Substitutions in an antibody against an excisionase-family DNA binding domain

The target is an excisionase-family DNA binding domain from Bacteroidales, whose residues carry no prefix here: MKQSILIQQASLSDIEAVVRKVLDDILDDLKLQKSEDSIRLLTRTEAAKMLRISLPTLADWTRQGMIPAQRIGRRVLYAISDIENTLEGKKGGRKNG

The starting antibody Fv has heavy (H:) and light (L:) chains, each numbered sequentially: VH: EVQLQESGAELMKPGASVKISCKATGYTSGENYVEWIKQRPGHSLEWIGEIDMNEGKIYYNEKVKGKVTFTADASSNTAYMQLSSLTSEDSAVYYCARQEDTNYYWGQGTTLTVSS VL: DIELTQSPATLSVTPGDSVSLSCRASQSVGLGLHWYQQKSHESPRLLIKYASSRESGIPSRFSGSGSGTDFTLSINSVETEDFGVYFCQQVLSDPSTFGGGTKLDIK

Backbone model:
């Protein structure tokens, strides 16, 4: 009876630890998946239209570091969140026509 | 609105050469890349390469080196793909695709048949 | 070359069902993945660009997710017009490559 109880207690503790680890791994994977799913990329033309600027102006802003960009293959792309942050900055500063 | 018009279907003999055209009509602006894609019956889509119409730079799939030549005519907004030394393995539908404004446009396809 | 493996090869569904199509890359392509629909005797139609950005004019029932090597195209409440073959394309490195396709059959 004592050996059986000790084995059950250790086995239950080991099972609990494994279940907790599996749940933690699943939650971490869900966080990574959710974070990745929130990233949406716009083309230069789409970004310029959202910002209401010309493509040359967008290129200048990117070169000056006013708006972040990333490259995939030969294309330059902009995250929607970076466009929104830039628009919020322009709203707080001044309007361009 | 941008529309892509490819040249018509071609029936060719082995060893010949053919030139397929891709003309954009309508108002175009911004980035101006033309890609060429091959689709054989029963096979997946195959990227042939692309041309930057603004800068004239050309990128080929290494597997088609020596088979394919890209050219362009900026005044008519037309890209060309020439295929040389035709064989039956060149029989396929050939698409051009262009990125214009907010959309990615595909031509209707050019069917090439090579038979002896 | 980067190989793209699509699964399943064929999927038969009833209109109104929701489905997910998989595209797996042999090495990371970051967010450099496009999804296309091709109906019989038509040119491909871009649905999703750069993993998750829906192309203009594409219905909201289409969505894309994933990055790196594992990508998913989701279609919520499939309609009869969604019948066709779906392809993924990686655009990170030359040569650009396509998956073998998933055929979506509507019952």
């Amino acid at each position: 009876m004592k050996q059986s109880i000790l084995i059950q207690q250790a086995s239950l503790s080991d099972i609990e630890a494994v279940v907790r680890k599996v749940l933690d791994d699943i939650l971490d994977d869900l966080k990574l998946q959710k974070s990745e799913d929130s990233i949406r990329l716009l083309t230069r033309t789409e970004a310029a239209k959202m910002l209401r600027i010309s493509l040359p102006t967008l290129a200048d802003w990117t070169r000056q570091g006013m708006i972040p960009a990333q490259r995939i293959g030969r294309r330059v792309l902009y995250a929607i969140s970076d466009i929104e942050n830039t628009l919020e900055g322009k709203k707080g500063g001044r309007k361009n026509g | 609105e941008v529309q892509l018009q490819e040249s018509g279907a071609e029936l060719m003999k082995p060893g010949a050469s053919v030139k397929i055209s891709c003309k954009a009509t309508g108002y175009t602006s911004g980035e101006n890349y033309v890609e060429w894609i091959k689709q054989r019956p029963g096979h997946s889509l195959e990227w042939i390469g692309e041309i930057d119409m603004n800068e004239g730079k050309i990128y080929y799939n290494e597997k088609v080196k020596g088979k394919v030549t890209f050219t362009a005519d900026a005044s008519s907004n037309t890209a060309y793909m020439q295929l040389s030394s035709l064989t039956s393995e060149d029989s396929a539908v050939y698409y051009c695709a262009r990125q214009e404004d907010t959309n990615y446009y595909w031509g209707q396809g050019t069917t090439l048949t090579v038979s002896s | 070359d980067i190989e793209l493996t699509q699964s399943p090869a064929t999927l038969s569904v009833t209109p109104g069902d929701s489905v997910s199509l998989s595209c797996r890359a042999s090495q990371s392509v970051g967010l450099g993945l496009h999804w296309y629909q091709q109906k019989s005797h038509e040119s491909p139609r871009l649905l999703i660009k750069y993993a998750s950005s829906r192309e203009s004019g594409i219905p909201s029932r289409f969505s894309g997710s994933g990055s790196g090597t594992d990508f998913t195209l989701s279609i919520n409440s499939v309609e009869t017009e969604d019948f066709g073959v779906y392809f993924c394309q990686q655009v990170l490195s030359d040569p650009s490559t396509f998956g073998g396709g998933t055929k979506l059959d509507i019952k």

All structures and effects on binding described here come from computer prediction, not from experiments.

1. Q: What does H:T102V + L:Y50P + L:S52T do to the starting design? A: Predicted binding is much weaker. Originally, H:Thr102 rests against Glu46 and Lys49, L:Tyr50 covers the hydrophobic Leu41, Ile72 and Leu77, and L:Ser52 hydrogen bonds to the Ile39 backbone. The variant cannot be placed reliably, so its contacts are unknown. Swapping a broad aromatic ring for a small, backbone-constraining proline is a plausible cause, but it is not tested alone.

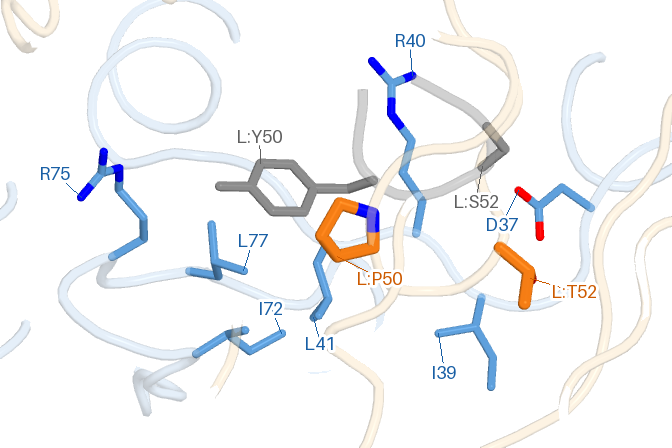
L:Y50P and L:S52T near Ile39, Leu41, Ile72 and Leu77, with old side chains in gray, new ones in orange and target residues in blue. These views use one predicted model apiece and draw its polar contacts as dashes; the description keeps to bonds found in a majority of the models.

2. Q: How does H:Y33D + H:Q99L + L:G32F fare? A: It is predicted to be very harmful, and the starting design stays. H:Tyr33 lies against Arg75 in that design, while H:Gln99 grazes Thr43 and Arg75, and L:Gly32 grazes Ile72. Again no trustworthy complex emerges. Removing the ring beside Arg75, losing a polar amide or crowding Ile72 with phenylalanine could each be responsible.

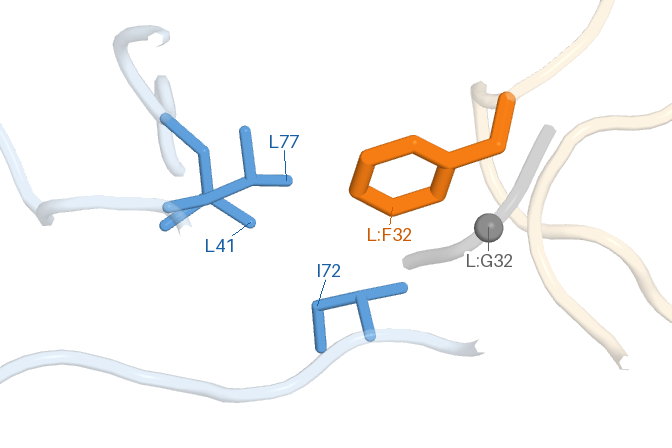
L:G32F beside Leu41, Ile72 and Leu77.

3. Q: What happens with H:T102G alone? A: Predicted binding is stronger, and this becomes the best design so far. In the heavy chain's third binding loop, CDR-H3, threonine presses against Glu46 and Lys49, whereas glycine only brushes Thr43, Thr45 and Glu46. H:Glu50 also stops lying closely against Arg74. Lost contact does not explain a gain, but the loop may settle more easily by this helix without a branched side chain.

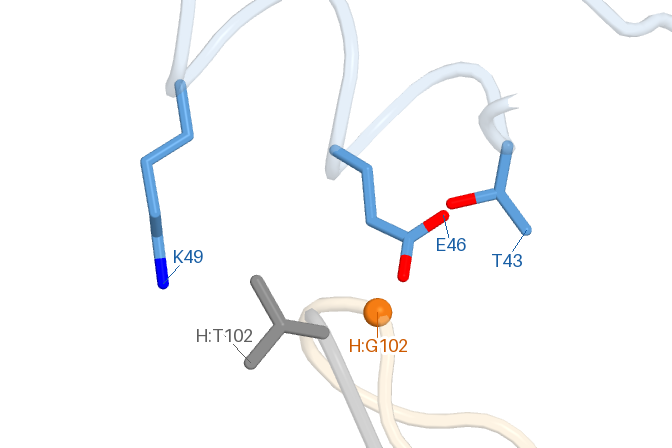
H:T102G beside Thr43, Glu46 and Lys49.

4. Q: What comes of H:I58A + L:L31I + L:L92K? A: The set is predicted to be harmful and is dropped. H:Ile58 and its replacement both lack lasting target contact, and L:Lys92 skims Ile72 and Gly73 as the leucine does. L:Ile31 keeps the leucine's contact with Leu41 and adds Ile72, but L:Tyr50 loses Leu41. Rearranging this hydrophobic cluster may cost more than is gained elsewhere, where H:Glu50 nestles against Arg74 again and L:Glu55 moves away from the similarly charged Glu46.

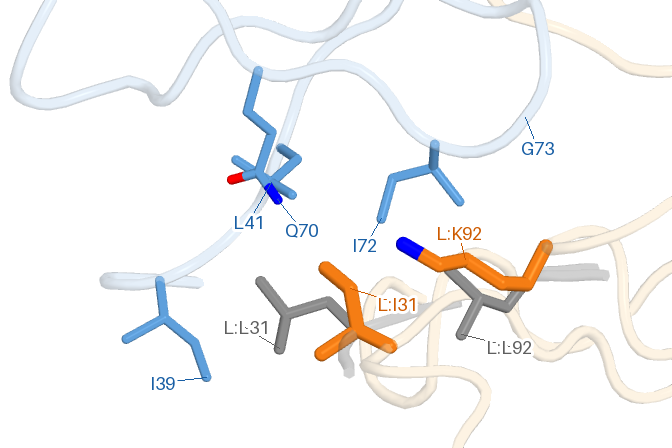
L:L31I and L:L92K near Leu41, Ile72 and Gly73.

5. Q: Does H:G30W + H:Q99E + L:S53D change anything? A: It is predicted to be harmless but no real help, so it is not kept. H:Glu99 hydrogen bonds to Thr43 and Thr45, where glutamine only grazes Arg75. L:Asp53 trades serine's hydrogen bond to the Leu41 backbone for a salt bridge with Arg40, and H:Trp30 loses glycine's faint contact with Thr45 and Leu55. H:Tyr33 and H:Asp101 gain hydrogen bonds, but L:Leu31 and L:Tyr50 both leave Leu41, and the L:Lys49 salt bridge to Glu46 breaks. Gains and losses appear to cancel.

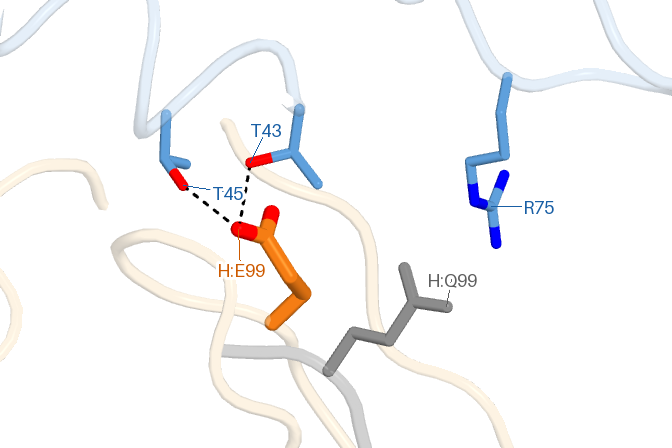
H:Q99E with Thr43, Thr45 and Arg75.

6. Q: What about H:N103L + L:S53T + L:L92F? A: Together they are predicted to be helpful, and all three join H:T102G in the best design so far. L:Thr53 keeps serine's hydrogen bond to the Leu41 backbone while adding a methyl group near a hydrophobic patch. L:Phe92 touches Ile72 and Gly73 as lightly as leucine does, and neither H:Asn103 nor H:Leu103 holds onto the target. Elsewhere, H:Glu31 recovers the salt bridge with Arg44 seen at the start. That may contribute, but no single substitution can take the credit.

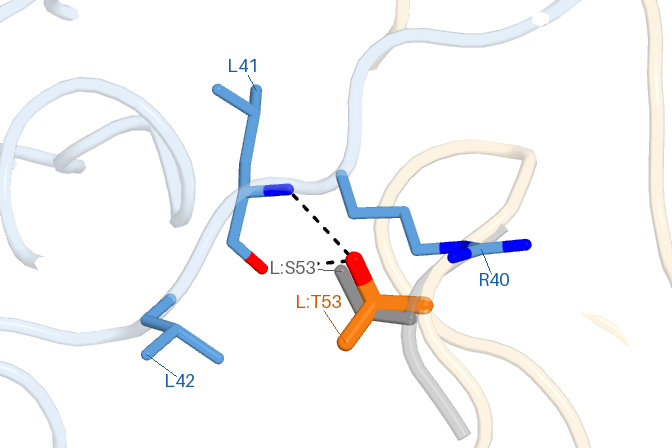
L:S53T beside Arg40, Leu41 and Leu42.

7. Q: Where does H:E31D + H:Y104F + L:S52A lead? A: To stronger predicted binding, so these three are carried forward too. In CDR-H1, H:Asp31 keeps glutamate's salt bridge with Arg44 and also sits snugly against it, suggesting that the shorter acid fits well. H:Phe104 just reaches Thr43, where tyrosine has no stable contact. L:Ala52 gives up serine's hydrogen bond to the Ile39 backbone and only skims Ser38, Ile39 and Arg40. That bond seems dispensable, at least in this combination.

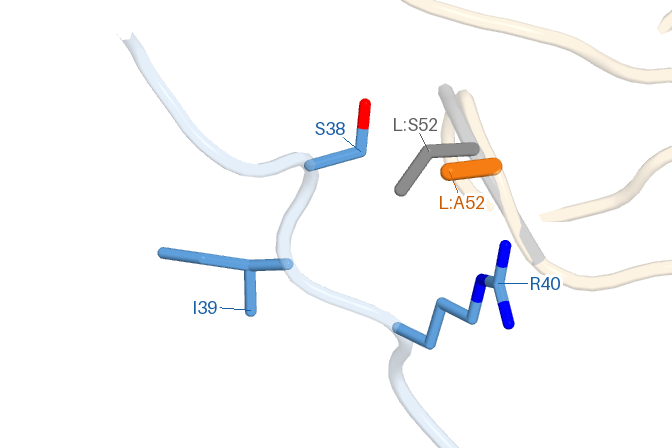
L:S52A beside Ser38, Ile39 and Arg40.

8. Q: What is the effect of H:G102S + L:L31I + L:T53S? A: Predicted binding is far weaker, and the trial 7 design stays. H:Ser102 hydrogen bonds to Glu46, which glycine merely brushes, but H:Asp101 now crowds that same acid, a likely source of repulsion. Leu41 loses two partners: L:Ile31 contacts Ile72 in place of Ile39 and Leu41, and L:Ser53 bonds to the backbone of Ile39 instead of Leu41. The salt bridges from H:Asp31 to Arg44 and L:Lys49 to Glu46 also disappear. These losses probably outweigh the new bonds and the departure of L:Glu55 from Glu46.

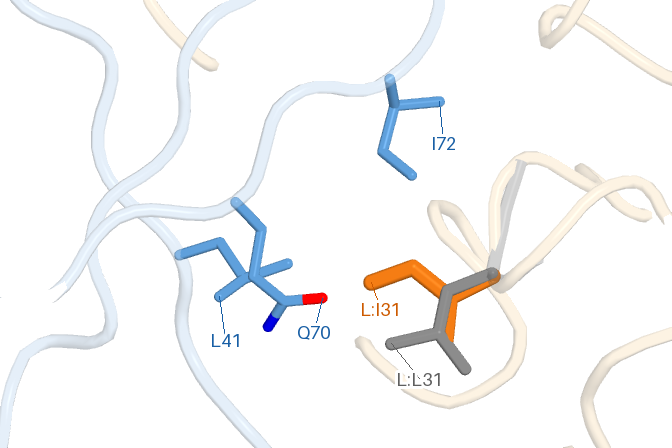
L:L31I near Leu41, Gln70 and Ile72, with the old binder laid onto the new pose.

9. Q: How does L:D94Y fare by itself? A: It is predicted to be very harmful and is discarded. L:Asp94, in CDR-L3, forms a salt bridge with Arg74. Tyrosine hydrogen bonds to that arginine and lies against it, but carries no charge. Since this is the only substitution, the likely lesson is that Arg74 needs an acid here more than extra contact surface.

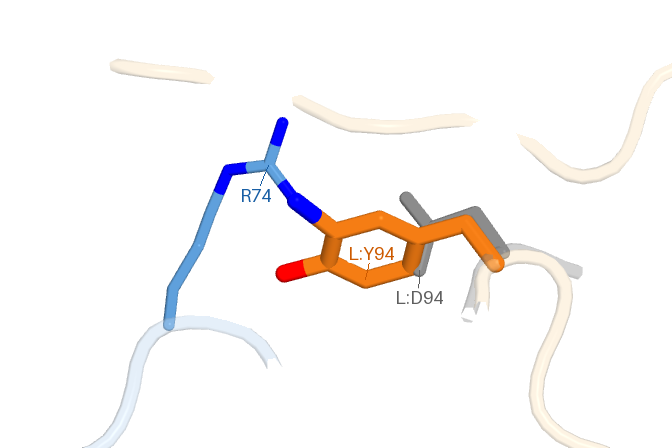
L:D94Y beside Arg74.

10. Q: And H:Y33D + H:E50D + L:V91Q? A: Predicted binding is again much weaker, so none is kept. H:Asp33 replaces tyrosine's close contact with Arg75 by a salt bridge. H:Glu50 pairs with both Arg74 and Arg75, but the shorter H:Asp50 reaches only Arg74. L:Gln91 skims Ile72 and Gly73 much as valine does, and L:Thr53 no longer nestles against Leu41. The arginines seem to need well-placed partners, and simply adding negative charge is not enough.

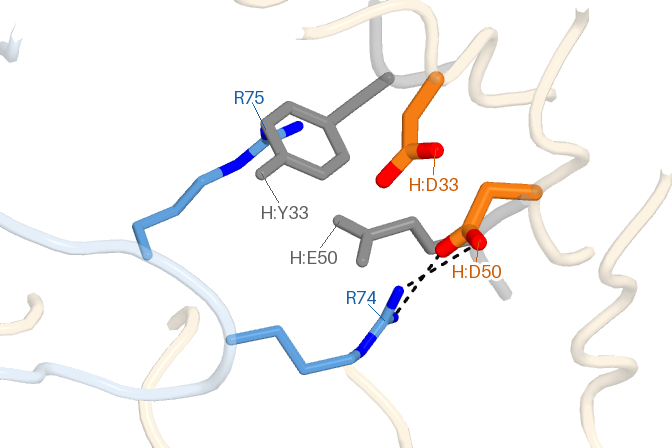
H:E50D and H:Y33D with Arg74 and Arg75.

11. Q: What does L:F92K do? A: It is predicted to be harmless, with no clear gain, so L:Phe92 stays. Both side chains make only glancing contact with Ile72 and Gly73, and a new salt bridge from H:Asp101 to Lys49 brings no evident benefit. The position appears tolerant, which hints that its lysine is not the main problem in trial 4.

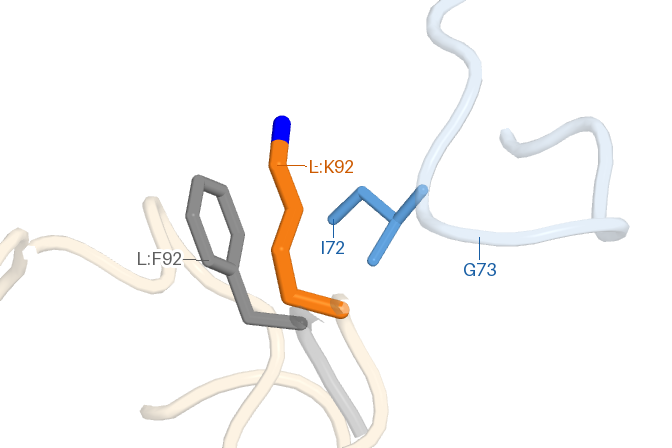
L:F92K near Ile72 and Gly73.

12. Q: What follows from H:E35Y + H:L103G + L:D94K? A: The combination is predicted to be very harmful and is set aside. H:Tyr35 offers hydrogen bonds to Arg74 and Arg75 in place of glutamate's salt bridge with Arg75. L:Lys94 puts a positive charge beside Arg74 where aspartate supplies a negative one, and H:Gly103 loses leucine's light touch on Glu46. H:Asp31 abandons Arg44 for Arg74 and Arg75, while H:Tyr33 and H:Glu50 lose their hold on Arg75. Removing two acids from around these arginines is the likeliest cause, consistent with trial 9.

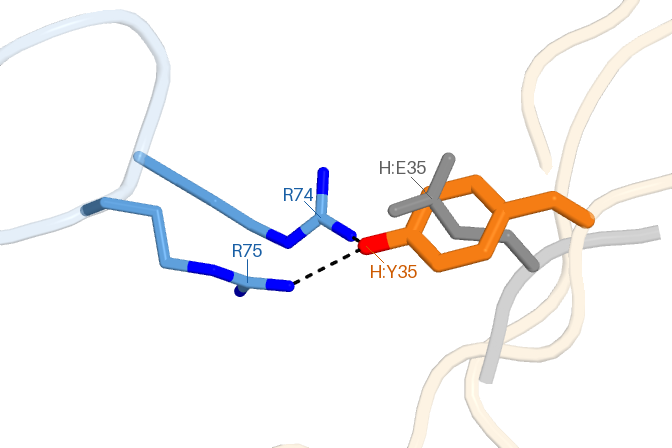
H:E35Y with Arg74 and Arg75.

13. Q: What happens with H:Y33I? A: Predicted binding is weaker, so the tyrosine stays. Isoleucine still lies against Arg75, but that arginine loses its salt bridge with H:Glu35 and its hydrogen bond with H:Gln99. A new H:Asp101 salt bridge to Lys49 does not compensate. The flat aromatic ring may hold Arg75 in line with its polar partners in a way a branched aliphatic side chain cannot.

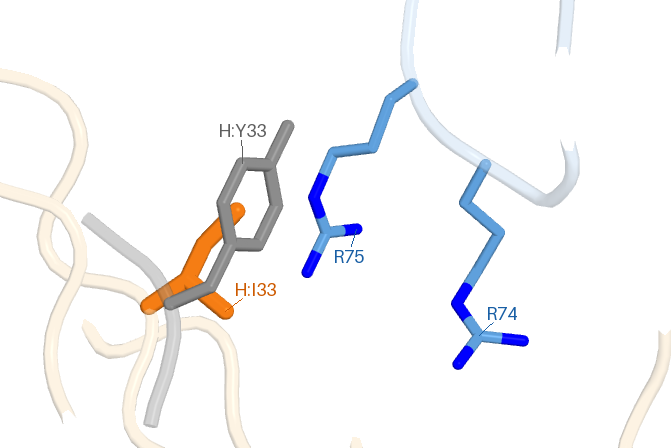
H:Y33I beside Arg74 and Arg75.

14. Q: How does H:E50N turn out? A: This single substitution is predicted to be very harmful and is not adopted. H:Glu50, in CDR-H2, bridges Arg74 and Arg75, whereas the shorter, neutral asparagine keeps no lasting target contact. The antibody settles in a different position: H:Tyr33 and H:Glu35 lose Arg75, and H:Asp101 contacts Thr43 and takes over Arg44 from H:Asp31. The glutamate appears to anchor the whole arrangement, and together with trial 10 this suggests that both its charge and its length matter.

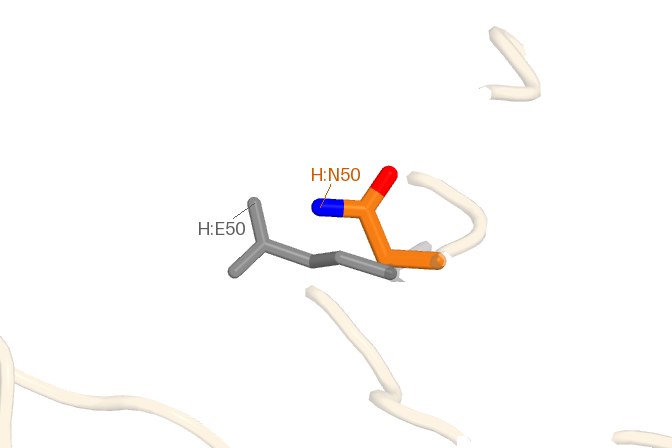
H:E50N, with the old binder laid onto the new pose and no target residue close enough to be drawn.

15. Q: What comes of H:Y33V + H:Y59F + L:A52G? A: Much weaker predicted binding, which leaves the best design so far unchanged. H:Val33 still contacts Arg75 and H:Phe59 still contacts Arg74, like the tyrosines they replace. L:Gly52 skims Ile39 and Arg40 but, unlike alanine, misses Ser38. Arg75 loses H:Glu50 and pairs with H:Asp31, and L:Thr53 fits less closely against Leu41. The disturbance at Arg75 echoes trial 13 and points to the missing H:Tyr33 ring, though the other substitutions may contribute.

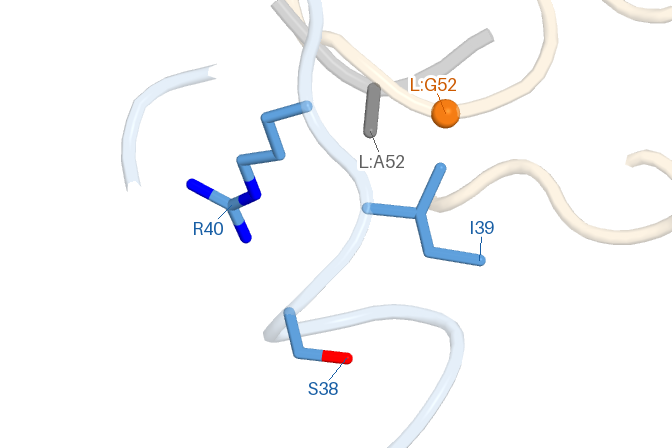
L:A52G beside Ser38, Ile39 and Arg40.

16. Q: What is the result of H:D31N + H:Y59S + H:Q99G? A: It is predicted to be very harmful and is dropped. The substitutions remove the charge that pairs with Arg44, the ring that lies against Arg74 and the amide that hydrogen bonds to Arg75. No dependable complex is obtained, so the new contacts are unknown. Weakening the hold on all these arginines at once is a reasonable explanation, but the blame cannot be divided.

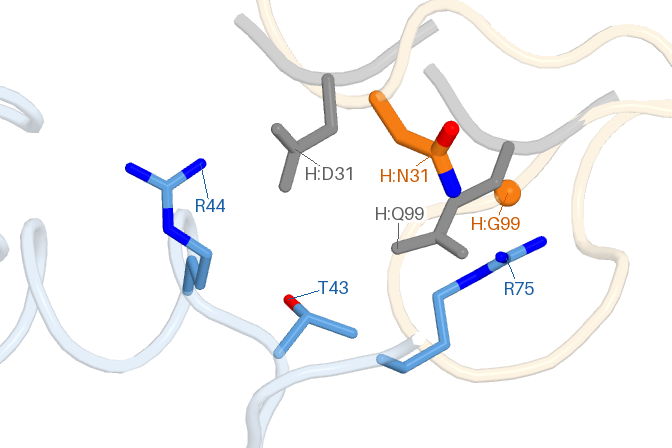
H:D31N and H:Q99G near Thr43, Arg44 and Arg75, with the variant laid onto the earlier design's pose.

The best design overall comes from trial 7 and carries H:E31D + H:T102G + H:N103L + H:Y104F + L:S52A + L:S53T + L:L92F. Its interface is modelled with confidence, and its predicted binding is much stronger than that of the starting design.

Its sequence is: VH: EVQLQESGAELMKPGASVKISCKATGYTSGDNYVEWIKQRPGHSLEWIGEIDMNEGKIYYNEKVKGKVTFTADASSNTAYMQLSSLTSEDSAVYYCARQEDGLFYWGQGTTLTVSS VL: DIELTQSPATLSVTPGDSVSLSCRASQSVGLGLHWYQQKSHESPRLLIKYAATRESGIPSRFSGSGSGTDFTLSINSVETEDFGVYFCQQVFSDPSTFGGGTKLDIK

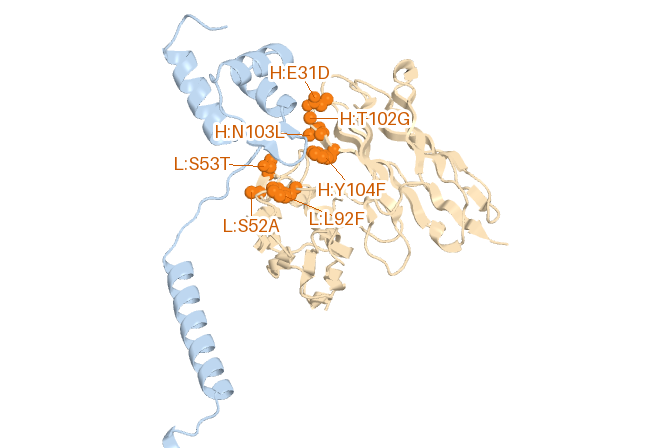
The whole final complex, with the target in pale blue, the binder in pale orange and side chains that differ from the start as orange spheres.

So what does this target want from a binder? Above all, the predictions favor well-placed acids and aromatic rings around Arg74 and Arg75. H:Glu50 reaches both, L:Asp94 and H:Tyr59 attend to Arg74, and H:Glu35, H:Tyr33 and H:Gln99 surround Arg75. Single substitutions give the firmest support to H:Glu50, L:Asp94 and H:Tyr33. The favored design also pairs H:Asp31 with Arg44 and L:Lys49 with Glu46, while tolerating the acidic L:Glu55 nearby.

The hydrophobic patch of Ile39, Leu41, Ile72 and Leu77 appears to want nonpolar cover, supplied by L:Leu31 and L:Tyr50, with L:Thr53 also hydrogen bonding to the Leu41 backbone. That evidence comes only from combined substitutions. Glycine is favored over threonine at H:102, and L:92 accepts either phenylalanine or lysine.

The predictions argue against removing or reversing the negative charges around Arg74 and Arg75, replacing the H:Tyr33 ring, or uncovering Leu41. They also caution against trusting a new hydrogen bond or salt bridge when it comes at the expense of these established contacts.